The target is an Amphi-Trp domain-containing protein from Pseudomonas, and the sequence used here may be just one domain of it. The binding site combines an acid-rich helix with neighbouring strands that carry several arginines. The binder is an antibody Fv.

Target sequence: MFDDDAEDTRSRAEQGKKNEQFRDLYMGVKMEIADDADNGSVKSTVRIGKGDLEFIDALTERLEGEGRSVKWDEDNRRLHIDSSEASEE

Starting design: VH: EVQLVESGGGLVQPGGSLRLSCAASGFTLSSYEMHWVRQAPGKGLEWVGALDTGGDTDYNSNLKSRFTISRDTSKNTVYLQMNSLRAEDTAVYYCARDRLKSVIGELLYWGQGTLVTVSS VL: DIQMTQSPSSLSASVGDRVTITCRASESVISPLSWYQQKPGKAPKLLIYNMNRLQSGVPSRFSGSGSGTDFTLTISSLQPEDFATYYCKQRFSDTITFGQGTKVEIK

Predicted structure:
């Protein structure tokens, strides 16, 4: 697809940066889940940086889509993830 | 390999300013929370502040008004701008990286430190 | 404000001794406590994260325990390379606090 103008270029670049930021956040959460699993826990607690707060809803949807139970503790910026539940088909 | 190299330390007079650099290699800087930690001669570790992946900062409350953390992702470098320097700011300044991408973890990777001396 | 108090401030021990260092938080811990080792002229090194998990490459003679406000680092049999200063670290809200340090010296 061709670029329409400079404003369109800036918009596409900004969205690309946000997509990359979300992927990094998701990967970080998945790494902590894996570390907890390697240490015998199906429950994980991760603290979310202020700059990633805009992604909490999308992150929650993604993790719940993987069959996990997710709770957001807004006051402490902690995401509680329970991977003990079987996912829905 | 993950490496952090601090630079920009040196002798500065009280009231002066100095900018420290932390050149990172082996990882994408914007994917990790980055920290500055200092240590006065013969003293313990003191956290200076952090820059998260989204660009938000947090600081030691005693330093917040005088110190600013920033980054240049094109140079894969984190900065510590120090203003209104005092004798008690004399320390080795370390740059450190979080263990985990984006989420807040522990300070796994450290640089060698750079010495700042604030003296007449 | 939140404080981390380590004890003892220093200790002398012989190779082979069991060494115990404690860290007390002034309030209950929100994030897990970690332990760092620092040798003279060197940067700190992460030993223990999440209260009791050994960082990769850390010898098994190191262990961490504790909960709430009281935490312990134990070295089961002190080795020559373990003479160093040890720090606990905690994150409270948006800030990080280190303990004052415990210097472990040769007797």
């Amino acid at each position: 697809m061709f670029d329409d103008d400079a404003e369109d270029t800036r918009s596409r670049a900004e969205q690309g940066k946000k997509n990359e930021q979300f992927r990094d956040l998701y990967m970080g959460v998945k790494m902590e889940i894996a570390d907890d699993a390697d240490n015998g826990s199906v429950k994980s607690t991760v603290r979310i940086g202020k700059g990633d707060l805009e992604f909490i809803d999308a992150l929650t949807e993604r993790l719940e889509g993987e069959g996990r139970s997710v709770k957001w503790d807004e006051d402490n910026r902690r995401l509680h993830i329970d991977s003990s539940e079987a996912s829905e088909e | 390999e993950v490496q952090l190299v601090e630079s920009g330390g040196g002798l500065v007079q009280p009231g002066g300013s100095l900018r420290l650099s932390c050149a990172a290699s082996g990882f994408t800087l914007s994917s990790y929370e980055m920290h500055w930690v200092r240590q006065a001669p013969g003293k313990g570790l003191e956290w200076v502040g952090a820059l998260d992946t989204g660009g938000d900062t947090d600081y030691n409350s005693n330093l917040k008004s005088r110190f600013t953390i920033s980054r240049d992702t094109s140079k894969n470098t984190v900065y510590l701008q120090m203003n209104s320097l005092r004798a008690e700011d004399t320390a080795v300044y370390y740059c450190a990286r979080d263990r985990l991408k984006s989420v807040i973890g522990e300070l796994l990777y450290w640089g060698q430190g750079t010495l700042v001396t604030v003296s007449s | 404000d939140i404080q981390m108090t380590q004890s003892p401030s220093s200790l002398s021990a012989s190779v082979g001794d069991r060494v115990t260092i404690t860290c007390r938080a002034s309030e209950s811990v929100i994030s897990p406590l970690s332990w760092y080792q620092q040798k003279p002229g060197k940067a700190p090194k992460l030993l223990i994260y999440n209260m009791n998990r050994l960082q990769s490459g850390v010898p098994s003679r190191f262990s961490g325990s504790g909960s709430g406000t009281d935490f312990t680092l134990t070295i089961s049999s002190l080795q020559p390379e373990d003479f160093a200063t040890y720090y606990c670290k905690q994150r409270f809200s948006d800030t990080i606090t280190f303990g004052q340090g415990t210097k472990v010296e040769i007797k």

Binder residues carry H: for the heavy chain or L: for the light chain, and target residues have no prefix. Numbering is sequential along each chain. Every structure and every effect on binding below comes from computation, with no experiment behind it. Each trial modifies the working design, meaning the best so far.

Is there any binding penalty from L:L33V/L:R53N/L:D94V? L:Leu33 has no steady target contact, L:Arg53 in CDR-L2 forms salt bridges with Asp35 and Asp36, and L:Asp94 in CDR-L3 pairs with Arg47, Lys50 and Arg77. Yes, a penalty is predicted. The variant has no reliable pose. Removing two sets of charge pairs is a plausible cause, though the blame cannot be divided.

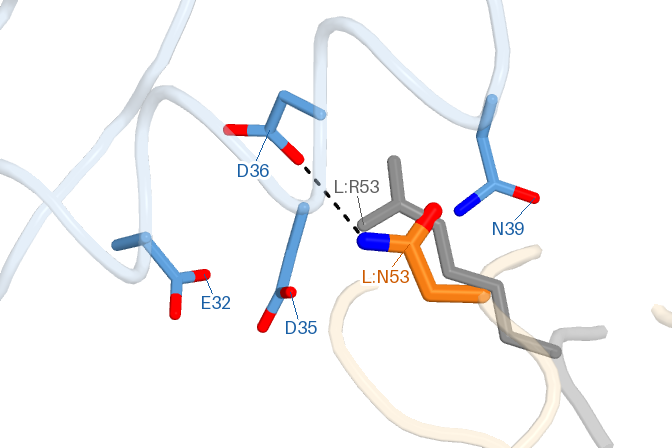
L:R53N near Glu32, Asp35, Asp36 and Asn39, with the old side chain gray, the new one orange and target residues blue. Dashes in these pictures mark polar contacts in a single prediction; a bond that most other predictions lack is treated as absent in the text.

What does H:V103I do to binding? H:Val103, in CDR-H3, rests against Gly28, Val29 and Val46. Predicted binding is about unchanged, so valine stays. Isoleucine touches the same three residues, suggesting that this hydrophobic patch has room for an extra carbon but does not reward it.

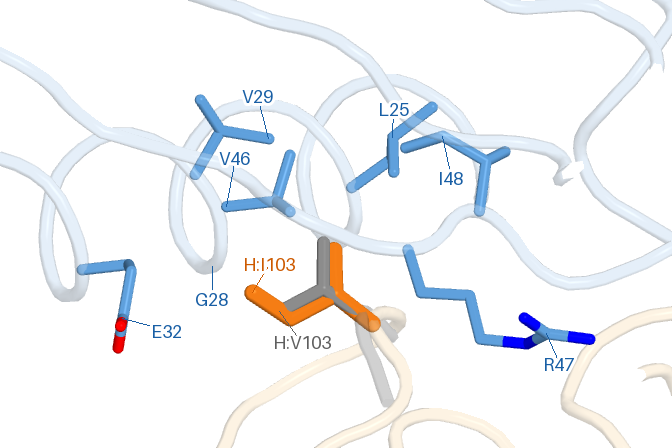
H:V103I among target residues including Gly28, Val29 and Val46.

Would H:V103D, which puts an acid on that same patch, outcompete the working design? No, it is predicted to lose. Aspartate gives up the packing and sits near the like charge of Glu32, while its neighbours lose contacts with Leu25 and the Arg47 backbone. The position appears to need a nonpolar side chain.

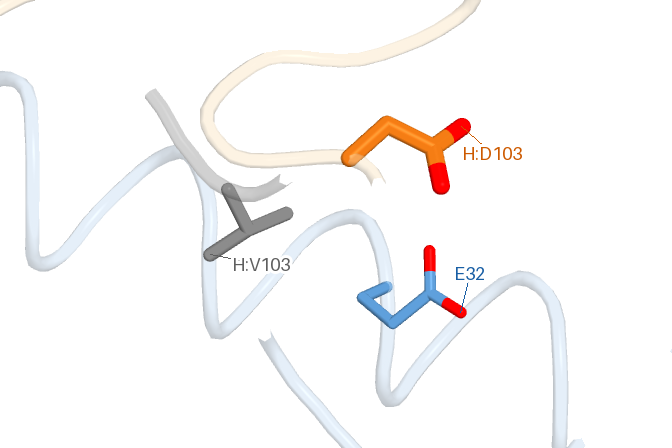
H:V103D beside Glu32, with the old binder laid onto the new pose.

What would you anticipate from L:S93T, where the CDR-L3 serine hydrogen-bonds to Arg47 through its backbone? The prediction is an improvement, and threonine joins the working design. The bond persists, L:Ser31 gains one to Arg78, and H:Ile104 loses its backbone bond to Arg47. That exchange does not clearly explain the gain, though a branched side chain may steady the loop.

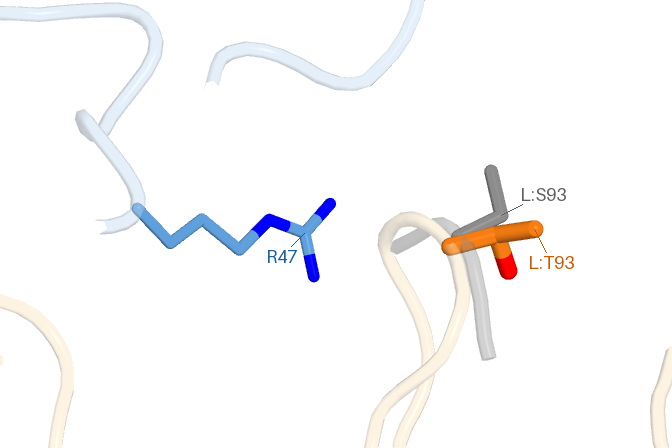
L:S93T beside Arg47.

True or false: L:D94Y, replacing an aspartate now paired with Arg47 and Arg77, costs some binding. True, and the predicted loss is large. Tyrosine only grazes the two arginines. New contacts elsewhere, including a salt bridge from H:Asp58 to Arg77, apparently cannot make up for the lost acid in this setting.

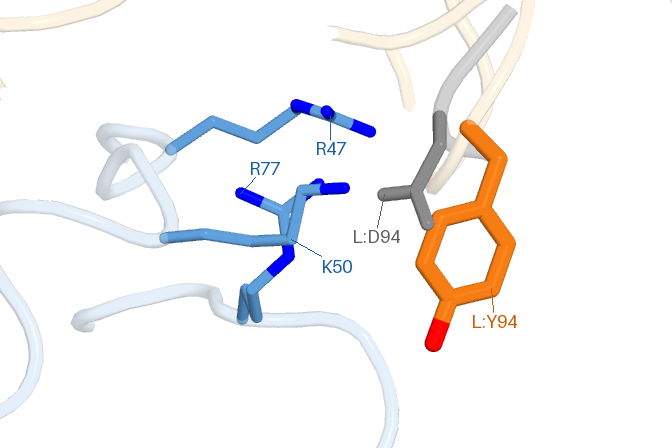
L:D94Y with Arg47, Lys50 and Arg77.

Should you prioritize L:D94V, which swaps the same arginine-paired aspartate for a small hydrophobic residue? No, predicted binding falls sharply, and no dependable pose emerges. With the surrounding loops as they stand, the salt bridges seem important for holding CDR-L3 in place.

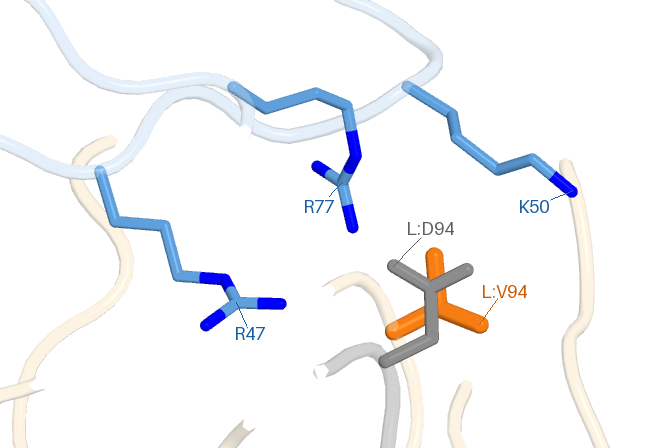
L:D94V alongside Arg47, Lys50 and Arg77.

Does H:D56G/H:K101P/H:S102A carry a penalty? H:Asp56 in CDR-H2 touches Lys50 and bonds to the Gly51 backbone. In CDR-H3, H:Lys101 forms a salt bridge with Asp24, and H:Ser102 lies against Asp24 and Leu25. The prediction is a bonus, and all three replacements are kept. Glycine hardly reaches the target, alanine preserves the serine's packing, and proline settles on Gly28 and Met31. A stiffer, less polar loop may suit this helix face, but no single replacement can take the credit.

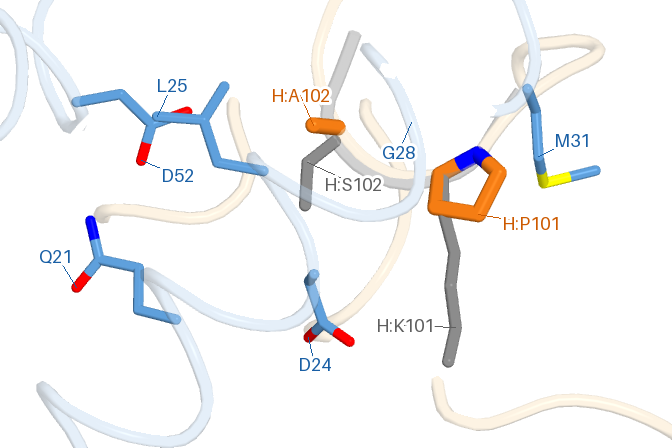
H:K101P/H:S102A with target residues including Asp24, Leu25, Gly28 and Met31.

What is the consequence of L:Y49H, at a framework tyrosine that packs against Asp35 and hydrogen-bonds to it? Modelled binding weakens. Histidine makes only glancing contact, probably because it is too short to reach where the tyrosine hydroxyl does.

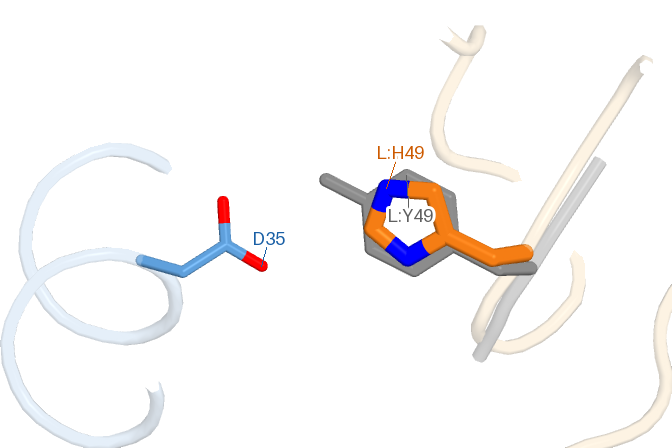
L:Y49H beside Asp35.

Could H:G54Y/H:R99W/L:S31T beat the working design? H:Gly54 skims Gln21, Gly51 and Asp52, H:Arg99 forms a salt bridge with Glu32, and L:Ser31 brushes Arg78. No, it is predicted to lose badly. Tyrosine packs on Gln21 and Gly51, tryptophan merely grazes Asp35, and threonine changes little. The Glu32 bridge is gone, as is the bond from H:Thr53 to Asp52, so lost polar pairing and added bulk are both suspects.

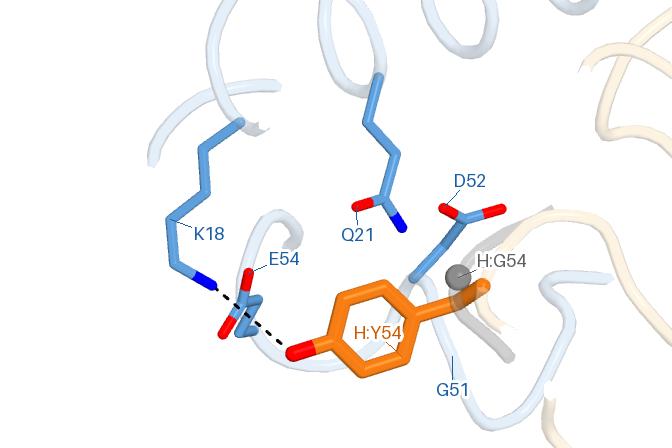
H:G54Y with target residues including Gln21, Gly51 and Asp52.

What would you expect from L:P32V/L:D94V? L:Pro32 in CDR-L1 has no steady contact, and L:Asp94 now pairs with Arg77. Predicted binding improves, and both replacements are carried forward. L:Val32 packs on Arg78 and L:Val94 on Asn76 and Arg77. L:Phe92 gains contacts with Asn76 and Arg78, and L:Asn50 bonds to Glu32.

L:D94V alone was strongly unfavorable, so context matters. Removing the proline may let the light-chain loops settle differently, although the heavy chain has also changed since that trial.

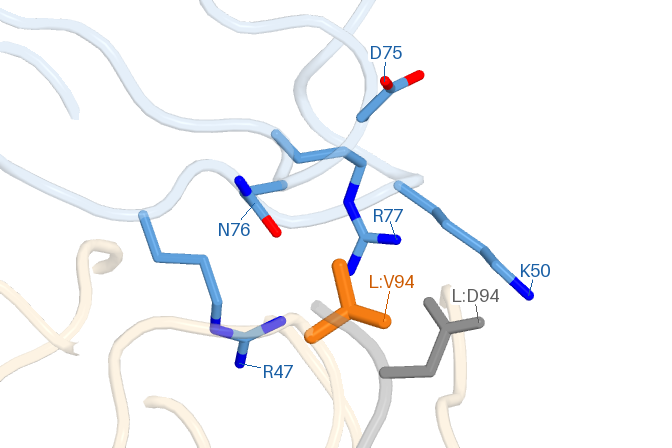
L:D94V with target residues including Arg47, Asn76 and Arg77.

True or false: H:I104L/H:E106Q/L:R91S sacrifices binding. H:Ile104 rests on Arg47, H:Glu106 has no steady contact, and L:Arg91 bonds to Arg78 through its backbone while sitting near the positive charges of Arg47 and Arg78. False: predicted binding holds about level, and the working design stands. Leucine shifts to Glu32 and Val46, glutamine makes no lasting contact, and serine keeps the backbone bond. Relief from repulsion may be offset by H:Val103 losing touch with Val46.

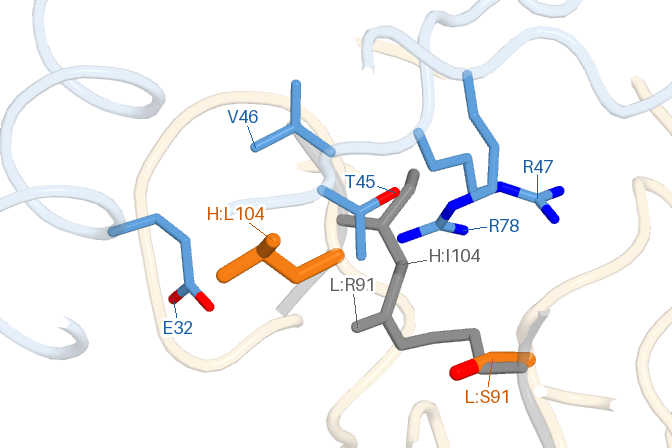
L:R91S/H:I104L with Glu32, Thr45, Val46, Arg47 and Arg78.

Does H:S30K/H:P101I/L:R53Y deserve priority? H:Ser30 in CDR-H1 grazes Asp24, H:Pro101 covers Met27, Gly28 and Met31, and L:Arg53 pairs with Asp35 and Asp36. Not particularly, as predicted binding barely moves, and the set is left behind. Lysine bridges to Glu20, isoleucine packs on Asp24 and Met27, and tyrosine hydrogen-bonds to Asp36 while retaining the packing on Asp36 and Asn39. Gains and losses may cancel.

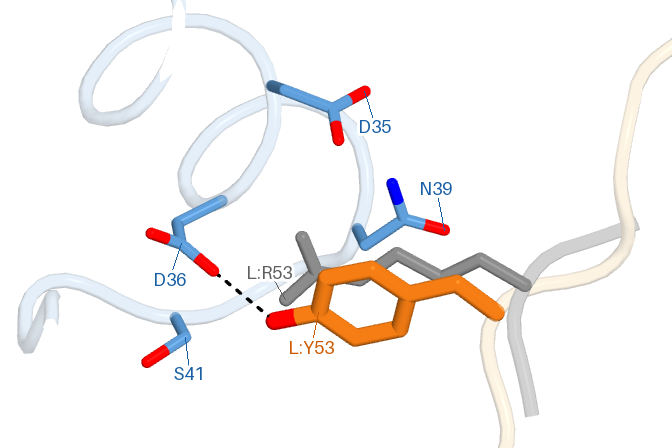
L:R53Y with Asp35, Asp36, Asn39 and Ser41.

Is there a price for H:T57Q, at a CDR-H2 threonine whose backbone bonds to Lys50? None is predicted, and no bonus either, so threonine remains. Glutamine makes the same bond, as you might expect of a main-chain contact.

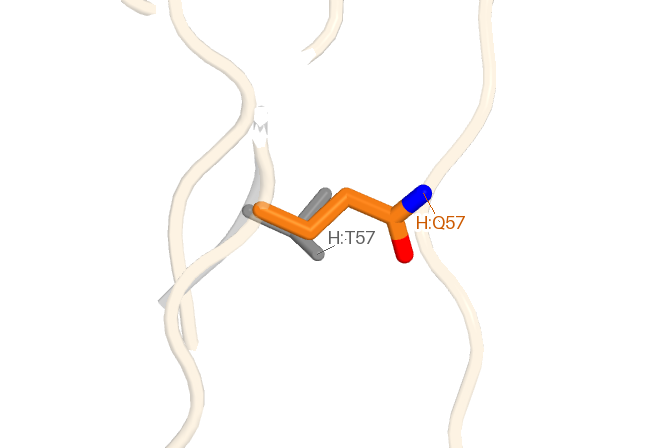
H:T57Q, with no target residue close enough to be drawn.

How does binding respond to H:E33G, which removes a CDR-H1 glutamate paired with Arg47? It is predicted to strengthen, and glycine enters the working design. Glycine itself has no steady contact, but H:Pro101 gains packing on Asp24 and H:Val103 on Val29. The freed space may let CDR-H3 seat better, outweighing the salt bridge.

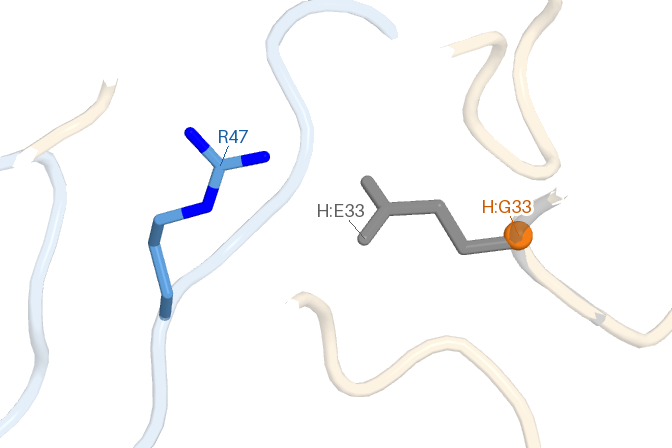
H:E33G beside Arg47.

Would H:S31H/L:V94L outcompete the working design? H:Ser31 hydrogen-bonds to Asp24, while L:Val94 packs on Arg77 and bonds to Arg47 through its backbone. Probably not: they are predicted to be evenly matched, and neither replacement is kept. Histidine bonds to Glu20 and packs on Glu20 and Asp24. Leucine adds contact with Asn76, but L:Phe92 loses its backbone bond to Arg78, which looks like an even trade.

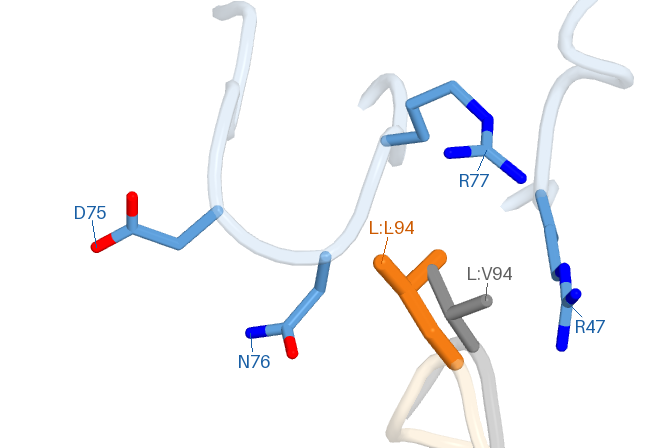
L:V94L with Arg47, Asp75, Asn76 and Arg77.

What might come of H:D52Q/H:T53I/H:A102L? In CDR-H2, H:Asp52 bonds to the backbone of Lys50 and Gly51, and H:Thr53 bonds to the target's Asp52. H:Ala102 rests on Leu25. A steep decline is predicted. Glutamine and isoleucine hardly touch the target. Leucine extends to Gly28, Val29 and Val46, but H:Ser31 loses its bond to Asp24 and H:Arg99 its bridge to Glu32. The extra packing seems a poor exchange for those polar anchors.

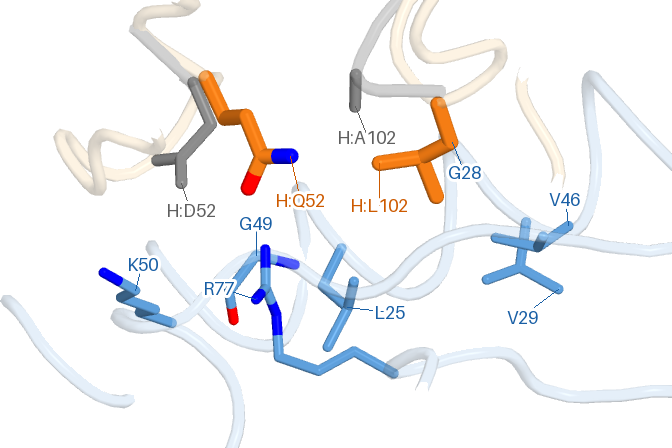
H:A102L/H:D52Q with target residues including Leu25, Val46, Gly49 and Lys50, with the old binder laid onto the new pose.

True or false: H:D58G/H:A102L/L:R91Y gives up binding. H:Asp58 pairs with Lys50 and Arg77, H:Ala102 touches Leu25, and L:Arg91 now bridges to Glu32 as well as bonding to Arg78. True, by a wide predicted margin. Glycine has no steady contact, tyrosine bonds to Arg47 and Arg78 through its backbone, and leucine again spreads across the hydrophobic patch. Besides the salt bridges, hydrogen bonds to Asp24, Gly51 and Asp52 disappear. Leucine may be wedging the heavy chain away, though it is never tested alone.

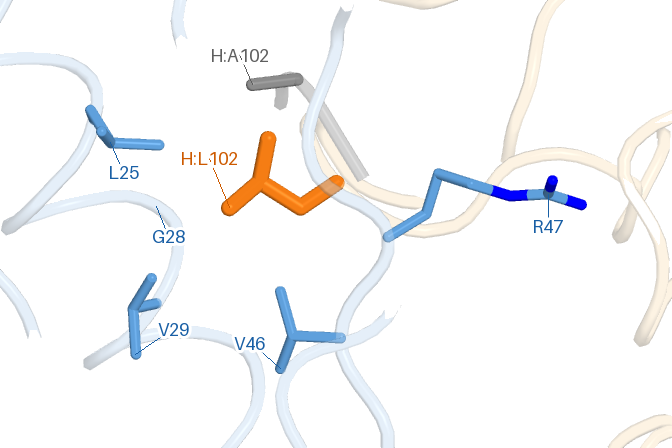
H:A102L with Leu25, Gly28, Val29, Val46 and Arg47, with the old binder laid onto the new pose.

Should H:S30N, at the serine that skims Asp24, move up your list? There is no particular reason, since predicted binding is about the same, and serine stays. Asparagine touches Asp24 just as lightly, suggesting that this edge position contributes little.

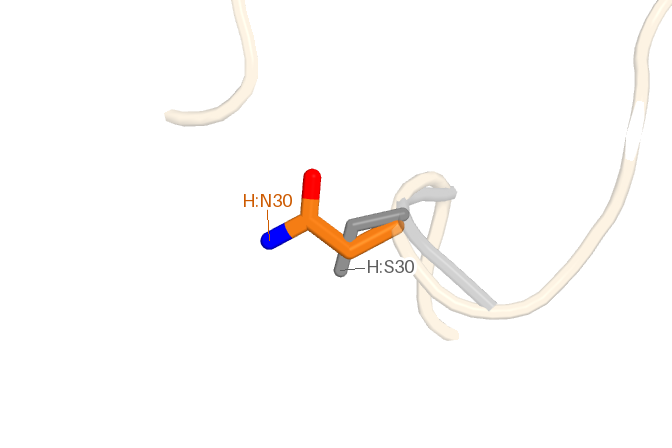
H:S30N, with no target residue near enough to be drawn.

The best design overall carries H:E33G/H:D56G/H:K101P/H:S102A and L:P32V/L:S93T/L:D94V. It is predicted to bind far better than the starting design, and its modelled interface is confident.

Final design: VH: EVQLVESGGGLVQPGGSLRLSCAASGFTLSSYGMHWVRQAPGKGLEWVGALDTGGGTDYNSNLKSRFTISRDTSKNTVYLQMNSLRAEDTAVYYCARDRLPAVIGELLYWGQGTLVTVSS VL: DIQMTQSPSSLSASVGDRVTITCRASESVISVLSWYQQKPGKAPKLLIYNMNRLQSGVPSRFSGSGSGTDFTLTISSLQPEDFATYYCKQRFTVTITFGQGTKVEIK

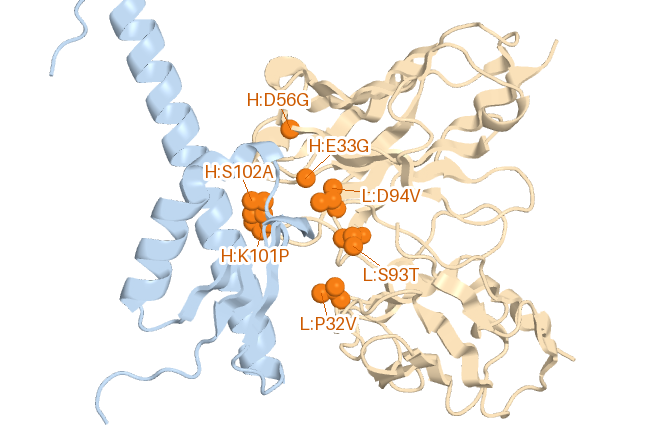
The whole final complex, with the target pale blue, the binder pale orange and side chains that differ from the start as orange spheres.

For this target, the predictions favor a compact, nonpolar CDR-H3 tip against Leu25, Gly28, Val29, Met31 and Val46: proline at H:101, alanine at H:102 and valine or isoleucine at H:103, with glycine nearby at H:33. Around it they favor matched polar partners. H:Arg99, L:Arg53 and L:Tyr49 serve the acidic stretch of Glu32, Asp35 and Asp36. H:Asp52 and H:Thr53 hold the loop and turn from Gly49 to Asp52, and H:Asp58 pairs with Lys50 and Arg77. CDR-L3 adds backbone bonds to Arg47 and Arg78, and does better with threonine at L:93.

The predictions argue against an acid at H:103, histidine at L:49, and combinations that add bulk at H:54 or H:102 while stripping polar anchors. They also discourage replacing L:Asp94 in isolation: valine there is favored only alongside L:Val32 and the revised heavy chain.